Interviewer: What chemical problem does this site on CheX, a chemotaxis protein from Synergistales, pose?

Designer: It offers an exposed strand edge among hydrophobic side chains and polar loops. A binder has to satisfy backbone hydrogen-bonding groups while fitting the greasy surface beside them. All structures and outcomes here are computed, and none is an experimental measurement.

Interviewer: The target sequence is: MELRETVPIAVKETLAMFNLSAQDAGEMEQGSLTSANQVNVLIGLTEGLRGNLMIGLSRSLAMTIASGMMGGMEVKEMDVMARSAIGELGNLVSASAVLKMEREETIQISPPTVAIGDRMFLMISRAPSTVIQFQVGSERLAIRFALE

The starting 64-residue minibinder is: MAKVLKVNDAYVIPAENMELSIEPDEDDPGKYFLVANPDDDELKVQKGTKEEMEKEMERLKKEQ

The two are predicted to dock like this:
């Protein structure tokens, strides 16, 4: 399976661990420079595949997921612990997605980088990227990736 | 204050820290680069006709 096919499976399975259900909300190709989300997790694909993958979330969805990952602790802001939890979400989704490709070579991923803010731009590749969107309750989640 | 974040070849750029411009490709007459300047970097993010790059720049400004 290609990454485009494994990403939706990985997202849905990972969010189900936290009692969240993701619904497919479209797939598109975007230019290299695009608007970012409020919370963004960047993962590098460094061996086996080369490229970048990014998870984009609304701030409130990120806090909901971080709470679930921290045993139900209330999360009122994206502090250090919540950012660490969202980084781990990036690890879980990307590792699951690449594992499901069933490549002969082991695919390595980088440590996650978390970027939080409003009115940000993103460039994960000089080339156009694939964007897969999900509806999670009333919130949105996007996966963006570009392979070299 | 937010700042440009660079990891590998990827960038996350606060809108306040980015300028967009259009520059001719001197090696390819009739073609232009859309250029993003996050802090001290200069990134050629797309190439096309001048009209195409002007349209793309306008689109990006609207998304802010």
């Amino acid at each position: 399976m290609e990454l485009r096919e494994t990403v939706p499976i990985a997202v849905k399975e990972t969010l189900a661990m936290f009692n969240l259900s993701a619904q497919d909300a479209g797939e598109m190709e975007q230019g290299s420079l695009t608007s970012a989300n409020q919370v963004n997790v960047l993962i590098g694909l460094t061996e086996g595949l080369r490229g970048n993958l990014m998870i984009g979330l609304s701030r409130s969805l990120a806090m909901t997921i971080a709470s679930g990952m921290m045993g139900g602790m209330e999360v009122k802001e994206m502090d250090v612990m919540a950012r660490s939890a969202i980084g781990e979400l990036g690890n879980l989704v990307s590792a699951s997605a690449v594992l499901k490709m069933e490549r002969e070579e082991t695919i390595q991923i980088s440590p996650p980088t978390v970027a939080i803010g409003d009115r940000m731009f993103l460039m994960i590749s000089r080339a156009p990227s694939t964007v897969i969107q999900f509806q999670v309750g009333s919130e949105r989640l996007a996966i963006r990736f570009a392979l070299e | 204050m937010a700042k440009v974040l660079k990891v590998n070849d990827a960038y996350v750029i606060p809108a306040e820290n980015m300028e967009l411009s259009i520059e001719p490709d001197e090696d390819d007459p009739g073609k232009y680069f859309l250029v993003a300047n996050p802090d001290d970097d200069e990134l050629k993010v797309q190439k096309g006709t001048k009209e195409e790059m002007e349209k793309e720049m306008e689109r990006l400004k609207k998304e802010q």

How do they meet?

Designer: Binder Y11, I13 and A15 pair backbone to backbone with target M123, F121 and R119, and the binder's helix lies against target L33 and F121. Each step makes substitutions in the template, the best design so far, and is compared with it.

Interviewer: We begin with P14->R + L20->A + Q64->H. Binder P14 grazes target R119 and M120, L20 grazes target L33, and Q64 touches target F121 and hydrogen-bonds to R119 through the backbone.

Designer: This is predicted to bind far worse, with no reliable placement on the target. Losing proline may loosen the pairing strand, but the substitutions cannot be judged separately.

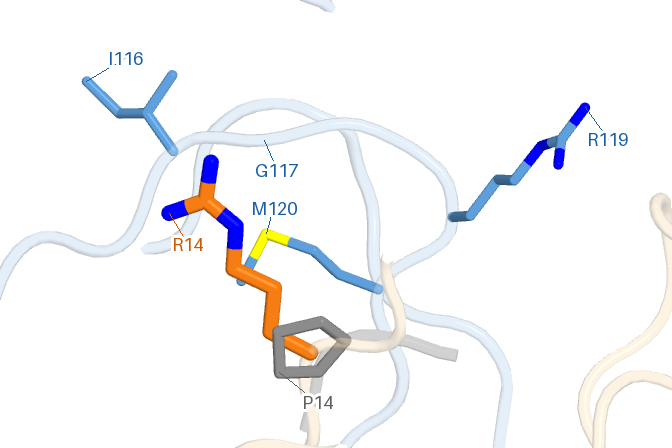
P14->R near target R119 and M120, with the old side chain gray, the new one orange and target residues blue. These views use one predicted model apiece and draw its polar contacts as dashes; some don't hold up in repeat predictions, and the text doesn't count them.

Interviewer: What about L5->H + Q64->A? Binder L5 brushes target T113 and A115, and Q64 meets target R119 and F121.

Designer: Predicted binding is about the same, so the template stands. H5 rests on target T113 and A115, and binder N8 and D9 gain hydrogen bonds to target N52. A64 preserves the old contacts, suggesting that glutamine's side chain is dispensable.

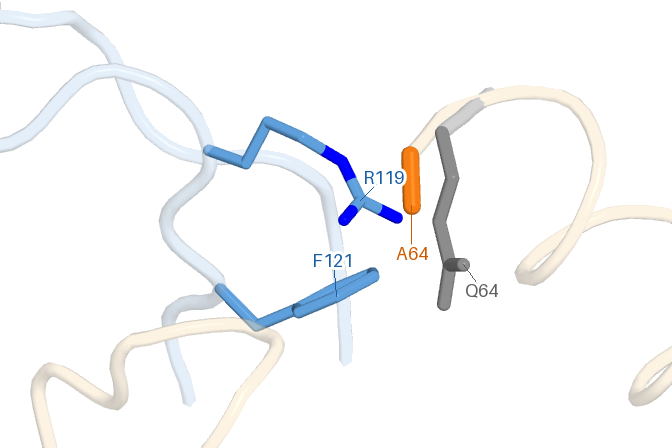
Q64->A beside target R119 and F121.

Interviewer: And L5->P, replacing that same light touch on target T113 and A115?

Designer: It is predicted to bind about as well and is not kept. P5 makes no lasting contact, and binder V7 shifts from target T113 toward R50 and G51. Position 5 seems peripheral.

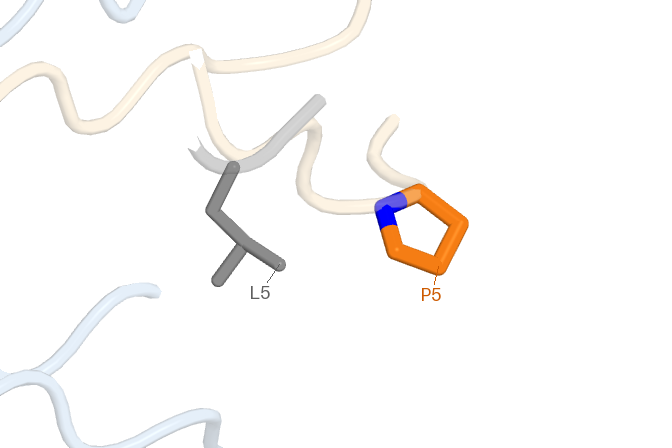
L5->P, with the old binder laid onto the new pose and no target residue close enough to draw.

Interviewer: E63->D shortens a helix residue that hydrogen-bonds to target S35.

Designer: The prediction is essentially unchanged, as is the template. D63 only skims that serine, so the bond probably contributes little.

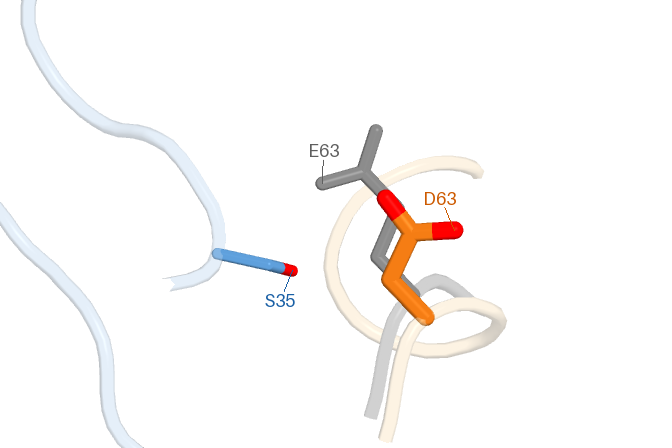
E63->D beside target S35.

Interviewer: Take Y11->K + P14->L + E56->Q. Binder Y11 pairs with and leans on target M123, P14 grazes target R119 and M120, and E56 brushes target L33.

Designer: The variant is predicted to bind far worse, and no convincing complex forms. Two substitutions fall in the pairing strand, a plausible cause, though neither is isolated.

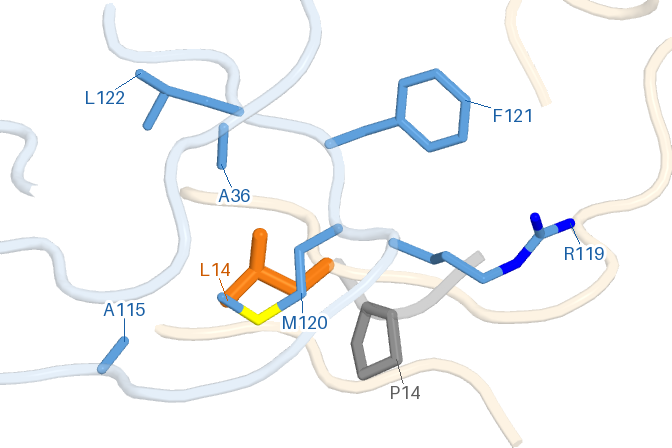
P14->L laid onto the earlier design's pose, near target R119, M120 and F121.

Interviewer: What of I13->Y alone, where the backbone pairs with target F121?

Designer: It is predicted to bind worse, and its position on the target becomes uncertain. An aromatic ring may be too bulky beside the paired strands.

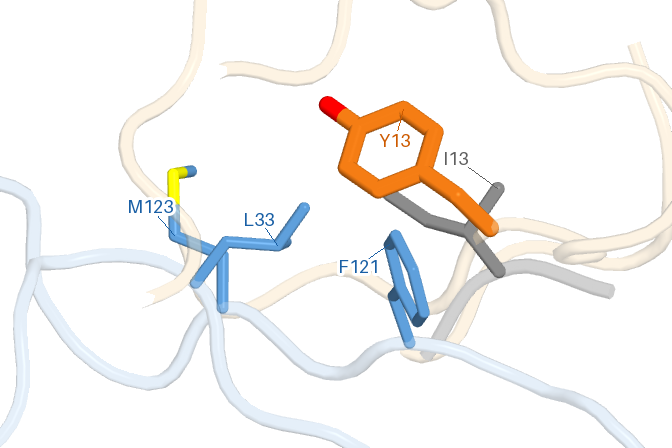
I13->Y near target L33, F121 and M123.

Interviewer: M18->L alters a loop residue lying against target L33 and F121.

Designer: This one is predicted to bind better and becomes the template. L18 touches the same residues, so the contacts alone don't explain it. Leucine is less flexible than methionine and may lose less freedom on settling there.

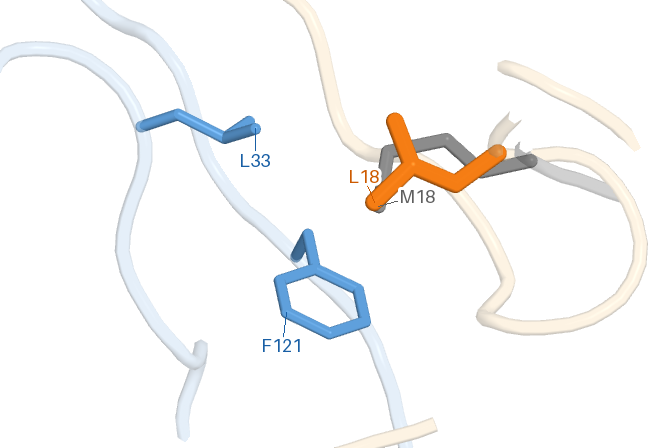
M18->L against target L33 and F121.

Interviewer: Then L18->I + L60->K, at two positions that both rest on target L33 and F121?

Designer: The pair is predicted to bind worse. Both contacts persist, and K60 adds a hydrogen bond to the backbone of target L33. Placing a charge on this greasy patch may cost more than the bond returns, or isoleucine may fit less well.

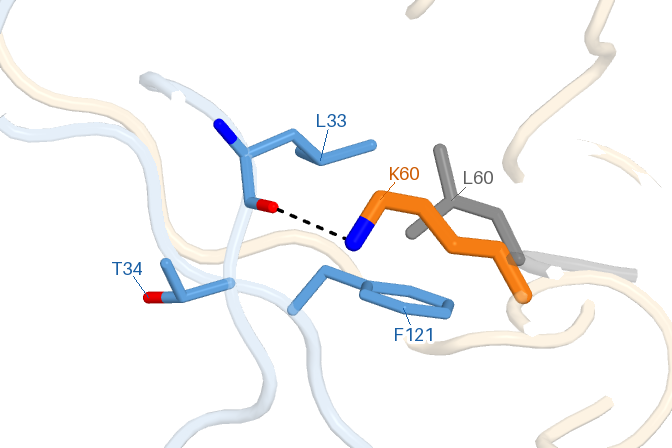
L60->K near target L33, T34 and F121.

Interviewer: Consider V7->S + V45->A + Q64->M. Binder V7 touches target L42 and T113. V45 touches target L33 and M123, with a backbone hydrogen bond to S32, and Q64 meets target R119 and F121.

Designer: Together they are predicted to bind better, and all three carry forward. S7 retains target L42, A45 retains M123, and M64 keeps the old contacts. Binder N8, Q46 and R59 gain hydrogen bonds to target N52, S32 and L33 respectively, and binder D9 no longer sits close to the like charge of target E148. A small resettling may be responsible, but no single substitution earns the credit.

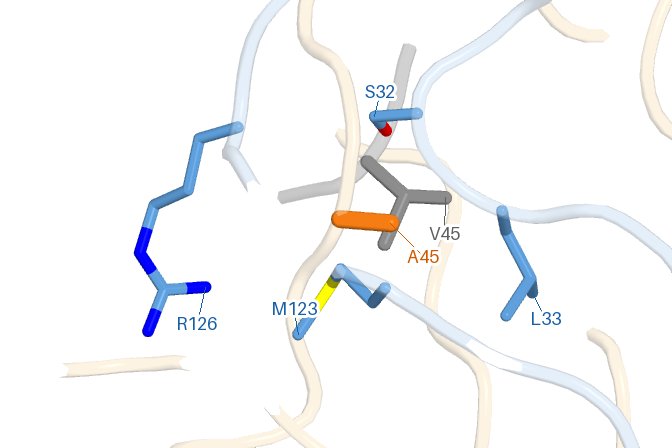
V45->A near target S32, L33, M123 and R126.

Interviewer: How about L18->V + A45->G? Binder L18 now contacts target F121, and A45 contacts target M123.

Designer: That combination is predicted to bind worse. V18 still reaches target F121, but G45 hardly meets M123, and binder E63 loses contact with target S35. Despite new contacts along the pairing strand, trimming both side chains probably leaves the surface less well filled.

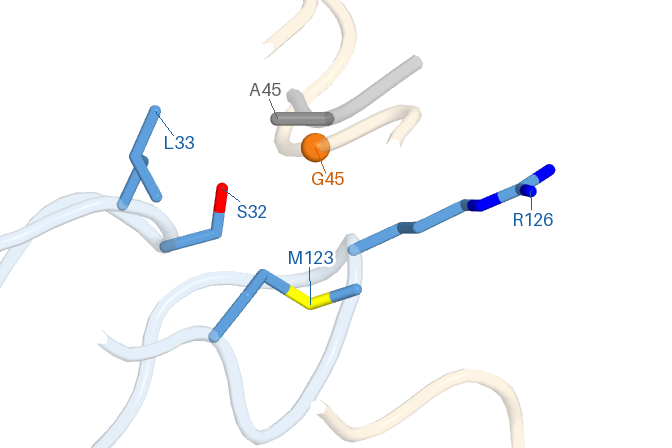
A45->G near target S32, L33, M123 and R126.

Interviewer: I13->E puts an acid at the position paired with target F121.

Designer: It is predicted to bind far worse, with no dependable binding arrangement. A carboxylate would probably lose water beside target L33 and F121 without finding a compensating partner.

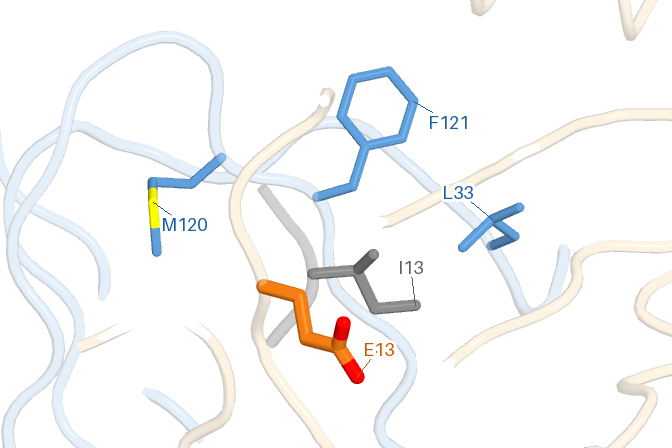
I13->E near target L33, M120 and F121.

Interviewer: And Y11->W + A36->G? Binder Y11 pairs with and leans on target M123, while binder A36 skims target L33.

Designer: These are predicted to bind worse. W11 keeps the backbone pairing but no longer lies on target M123, and G36 loses its light contact. The larger ring may fit poorly, or glycine may weaken its own strand.

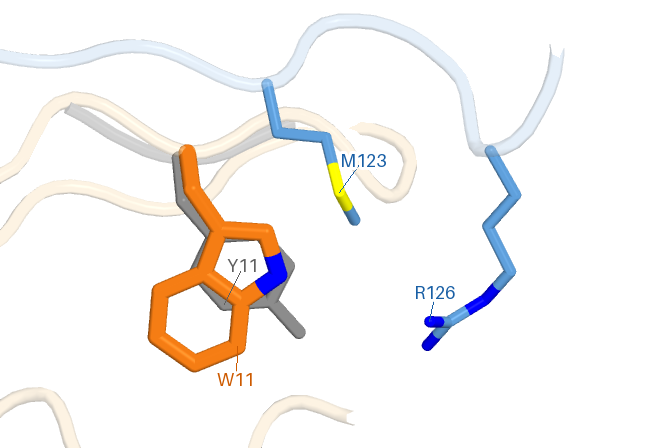
Y11->W beside target M123 and R126.

Interviewer: What happens with D9->G + P38->V? Binder D9 grazes target N52, M123 and I124, and P38 has no persistent contact.

Designer: The result is predicted to bind far better and is the new template. G9 makes a backbone hydrogen bond to target R126, and binder I13 now rests on target F121, although binder Y11 loses side-chain contact with target M123 and the Q46 and R59 bonds disappear. Glycine may permit a loop shape that aspartate disfavors. V38 stays off the target but could help through the fold.

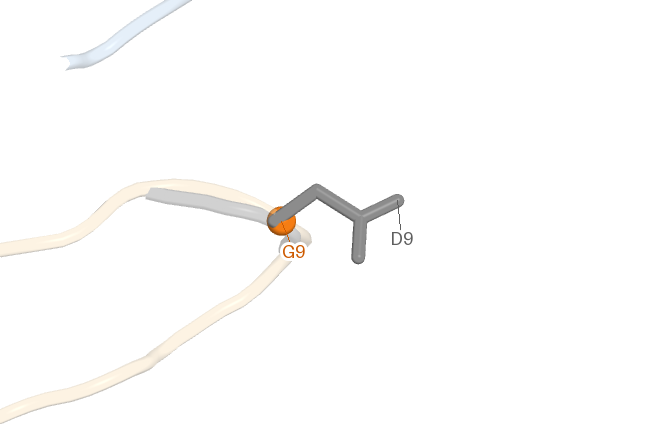
D9->G, with no target residue close enough to draw.

Interviewer: Take Y11->D + A15->F. Binder Y11 pairs with target M123, while A15 pairs with target R119 and touches its side chain region and F121.

Designer: This variant is predicted to bind far worse and finds no trustworthy placement. Aspartate is a poor strand former, and phenylalanine may crowd the end of the pairing, so either could be responsible.

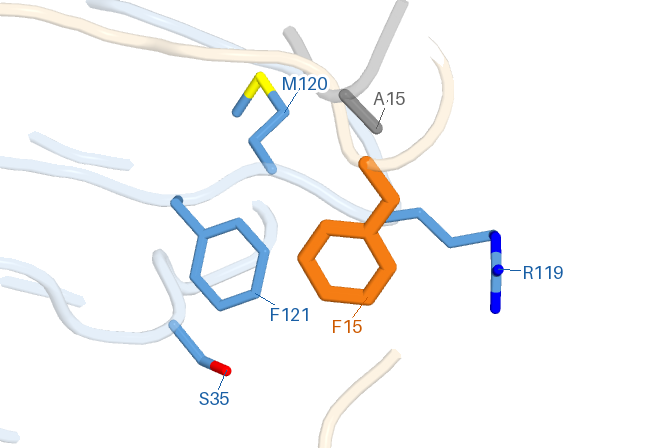
A15->F near target S35, R119, M120 and F121.

Interviewer: What about A15->S + M57->K + E63->L? Binder A15 meets target R119 and F121, M57 makes no regular contact, and E63 hydrogen-bonds to target S35 and touches F121.

Designer: The trio is predicted to bind better, so it enters the template. S15 keeps the pairing and adds a hydrogen bond to the backbone of target R119. L63 gives up the S35 bond but stays on target F121, K57 remains off the interface, and binder L60 leaves target L33. The hydroxyl and a greasier neighbor for the phenylalanine could both help, though neither is isolated.

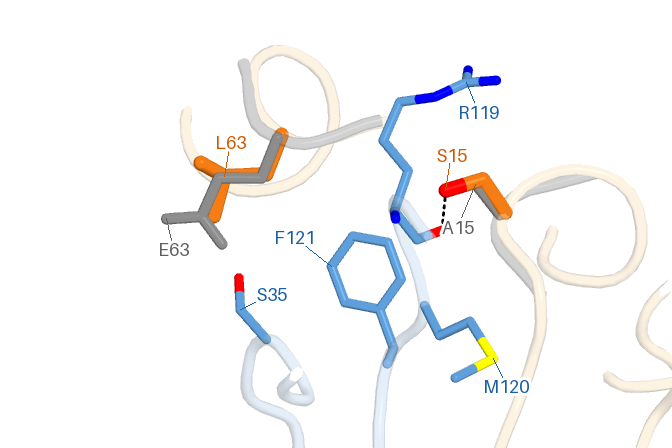
A15->S + E63->L near target S35, R119, M120 and F121.

Interviewer: Now N8->E + I13->M. Binder N8 touches target G44 and hydrogen-bonds to G51 and N52, while I13 pairs with and rests on target F121.

Designer: They are predicted to bind worse. M13 preserves the contacts, and E8 reaches target T46, but only its backbone bond to N52 survives. Binder G9 loses its bond to target R126, and S15 its extra bond to R119. Asparagine's short amide probably suits this spot better, though methionine may share the blame.

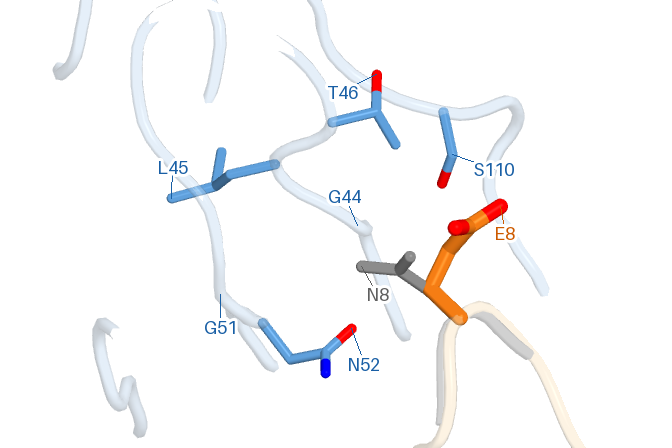
N8->E near target G44, T46, G51 and N52.

Interviewer: And N8->R + S15->Y + L43->Y? Binder N8 bonds to target G51 and N52, S15 bonds to target R119, and L43 lies on target M123.

Designer: Here the design is predicted to bind far worse. R8 touches target T46 and S110, Y15 spreads over target R119 to F121, and Y43 reaches target R126. Yet the side-chain hydrogen bonds from positions 8 and 15 vanish, as does binder G9's bond. Added bulk seems a poor exchange for them.

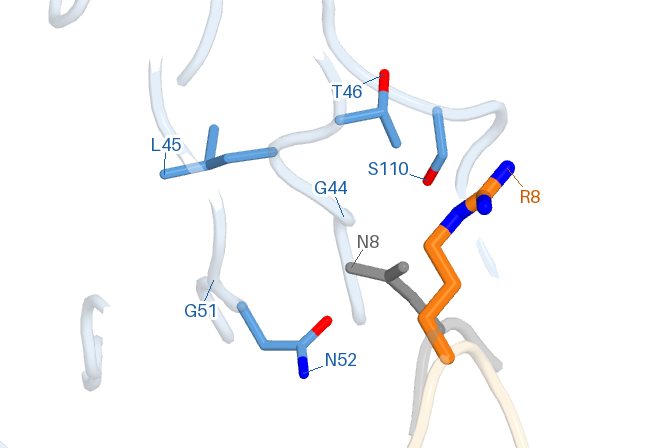
N8->R near target T46, G51, N52 and S110.

Interviewer: What does Y11->Q do, where tyrosine's steady contact is backbone pairing with target M123?

Designer: It is predicted to bind far worse. The pairing survives, but binder G9 loses target R126 and A10 loses target L42. Those contacts don't fully explain so large a drop, and tyrosine may help hold the strand and its neighboring loop in shape.

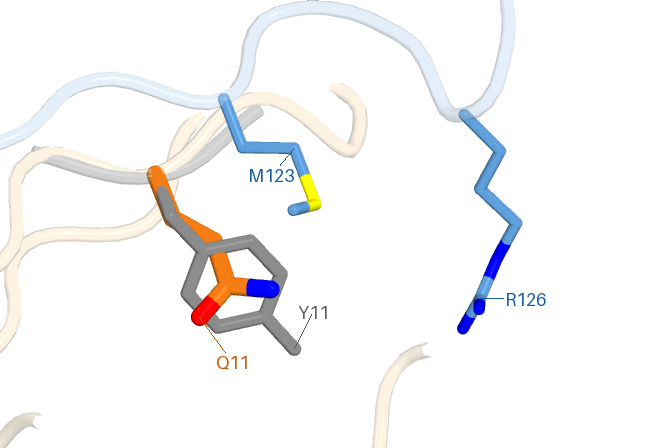
Y11->Q beside target M123 and R126.

Interviewer: Which design comes out best overall?

Designer: The one carrying V7->S + D9->G + A15->S + M18->L + P38->V + V45->A + M57->K + E63->L + Q64->M. It is predicted to bind far better than the start, with a confidently modelled interface.

Its sequence is: MAKVLKSNGAYVIPSENLELSIEPDEDDPGKYFLVANVDDDELKAQKGTKEEMEKEKERLKKLM

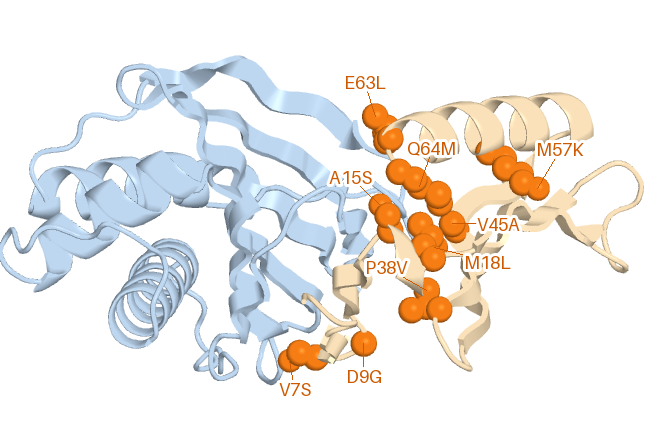
The final complex, target pale blue and binder pale orange, with side chains that differ from the start as orange spheres.

Interviewer: So what does this target want from a binder?

Designer: The predictions favor backbone pairing from binder positions 11, 13 and 15 to target M123, F121 and R119, with tyrosine at 11, isoleucine at 13 and a small residue such as serine at 15. Between them, binder A10 and V12 cover target L42, I124, A115 and M120.

They favor aliphatic side chains around target F121, supplied by binder L18, L60, L63 and M64, with binder L43 on target M123. In the loop before the pairing strand, they favor asparagine at 8 for target G51 and N52, and glycine at 9 for a backbone bond to target R126. Position 5 appears tolerant.

They disfavor charge or an aromatic ring at 13, and replacing Y11. With less certainty, since these came in combinations, they also disfavor losing P14, long charged residues at 8, rings at 15, glycine at 45 and lysine at 60.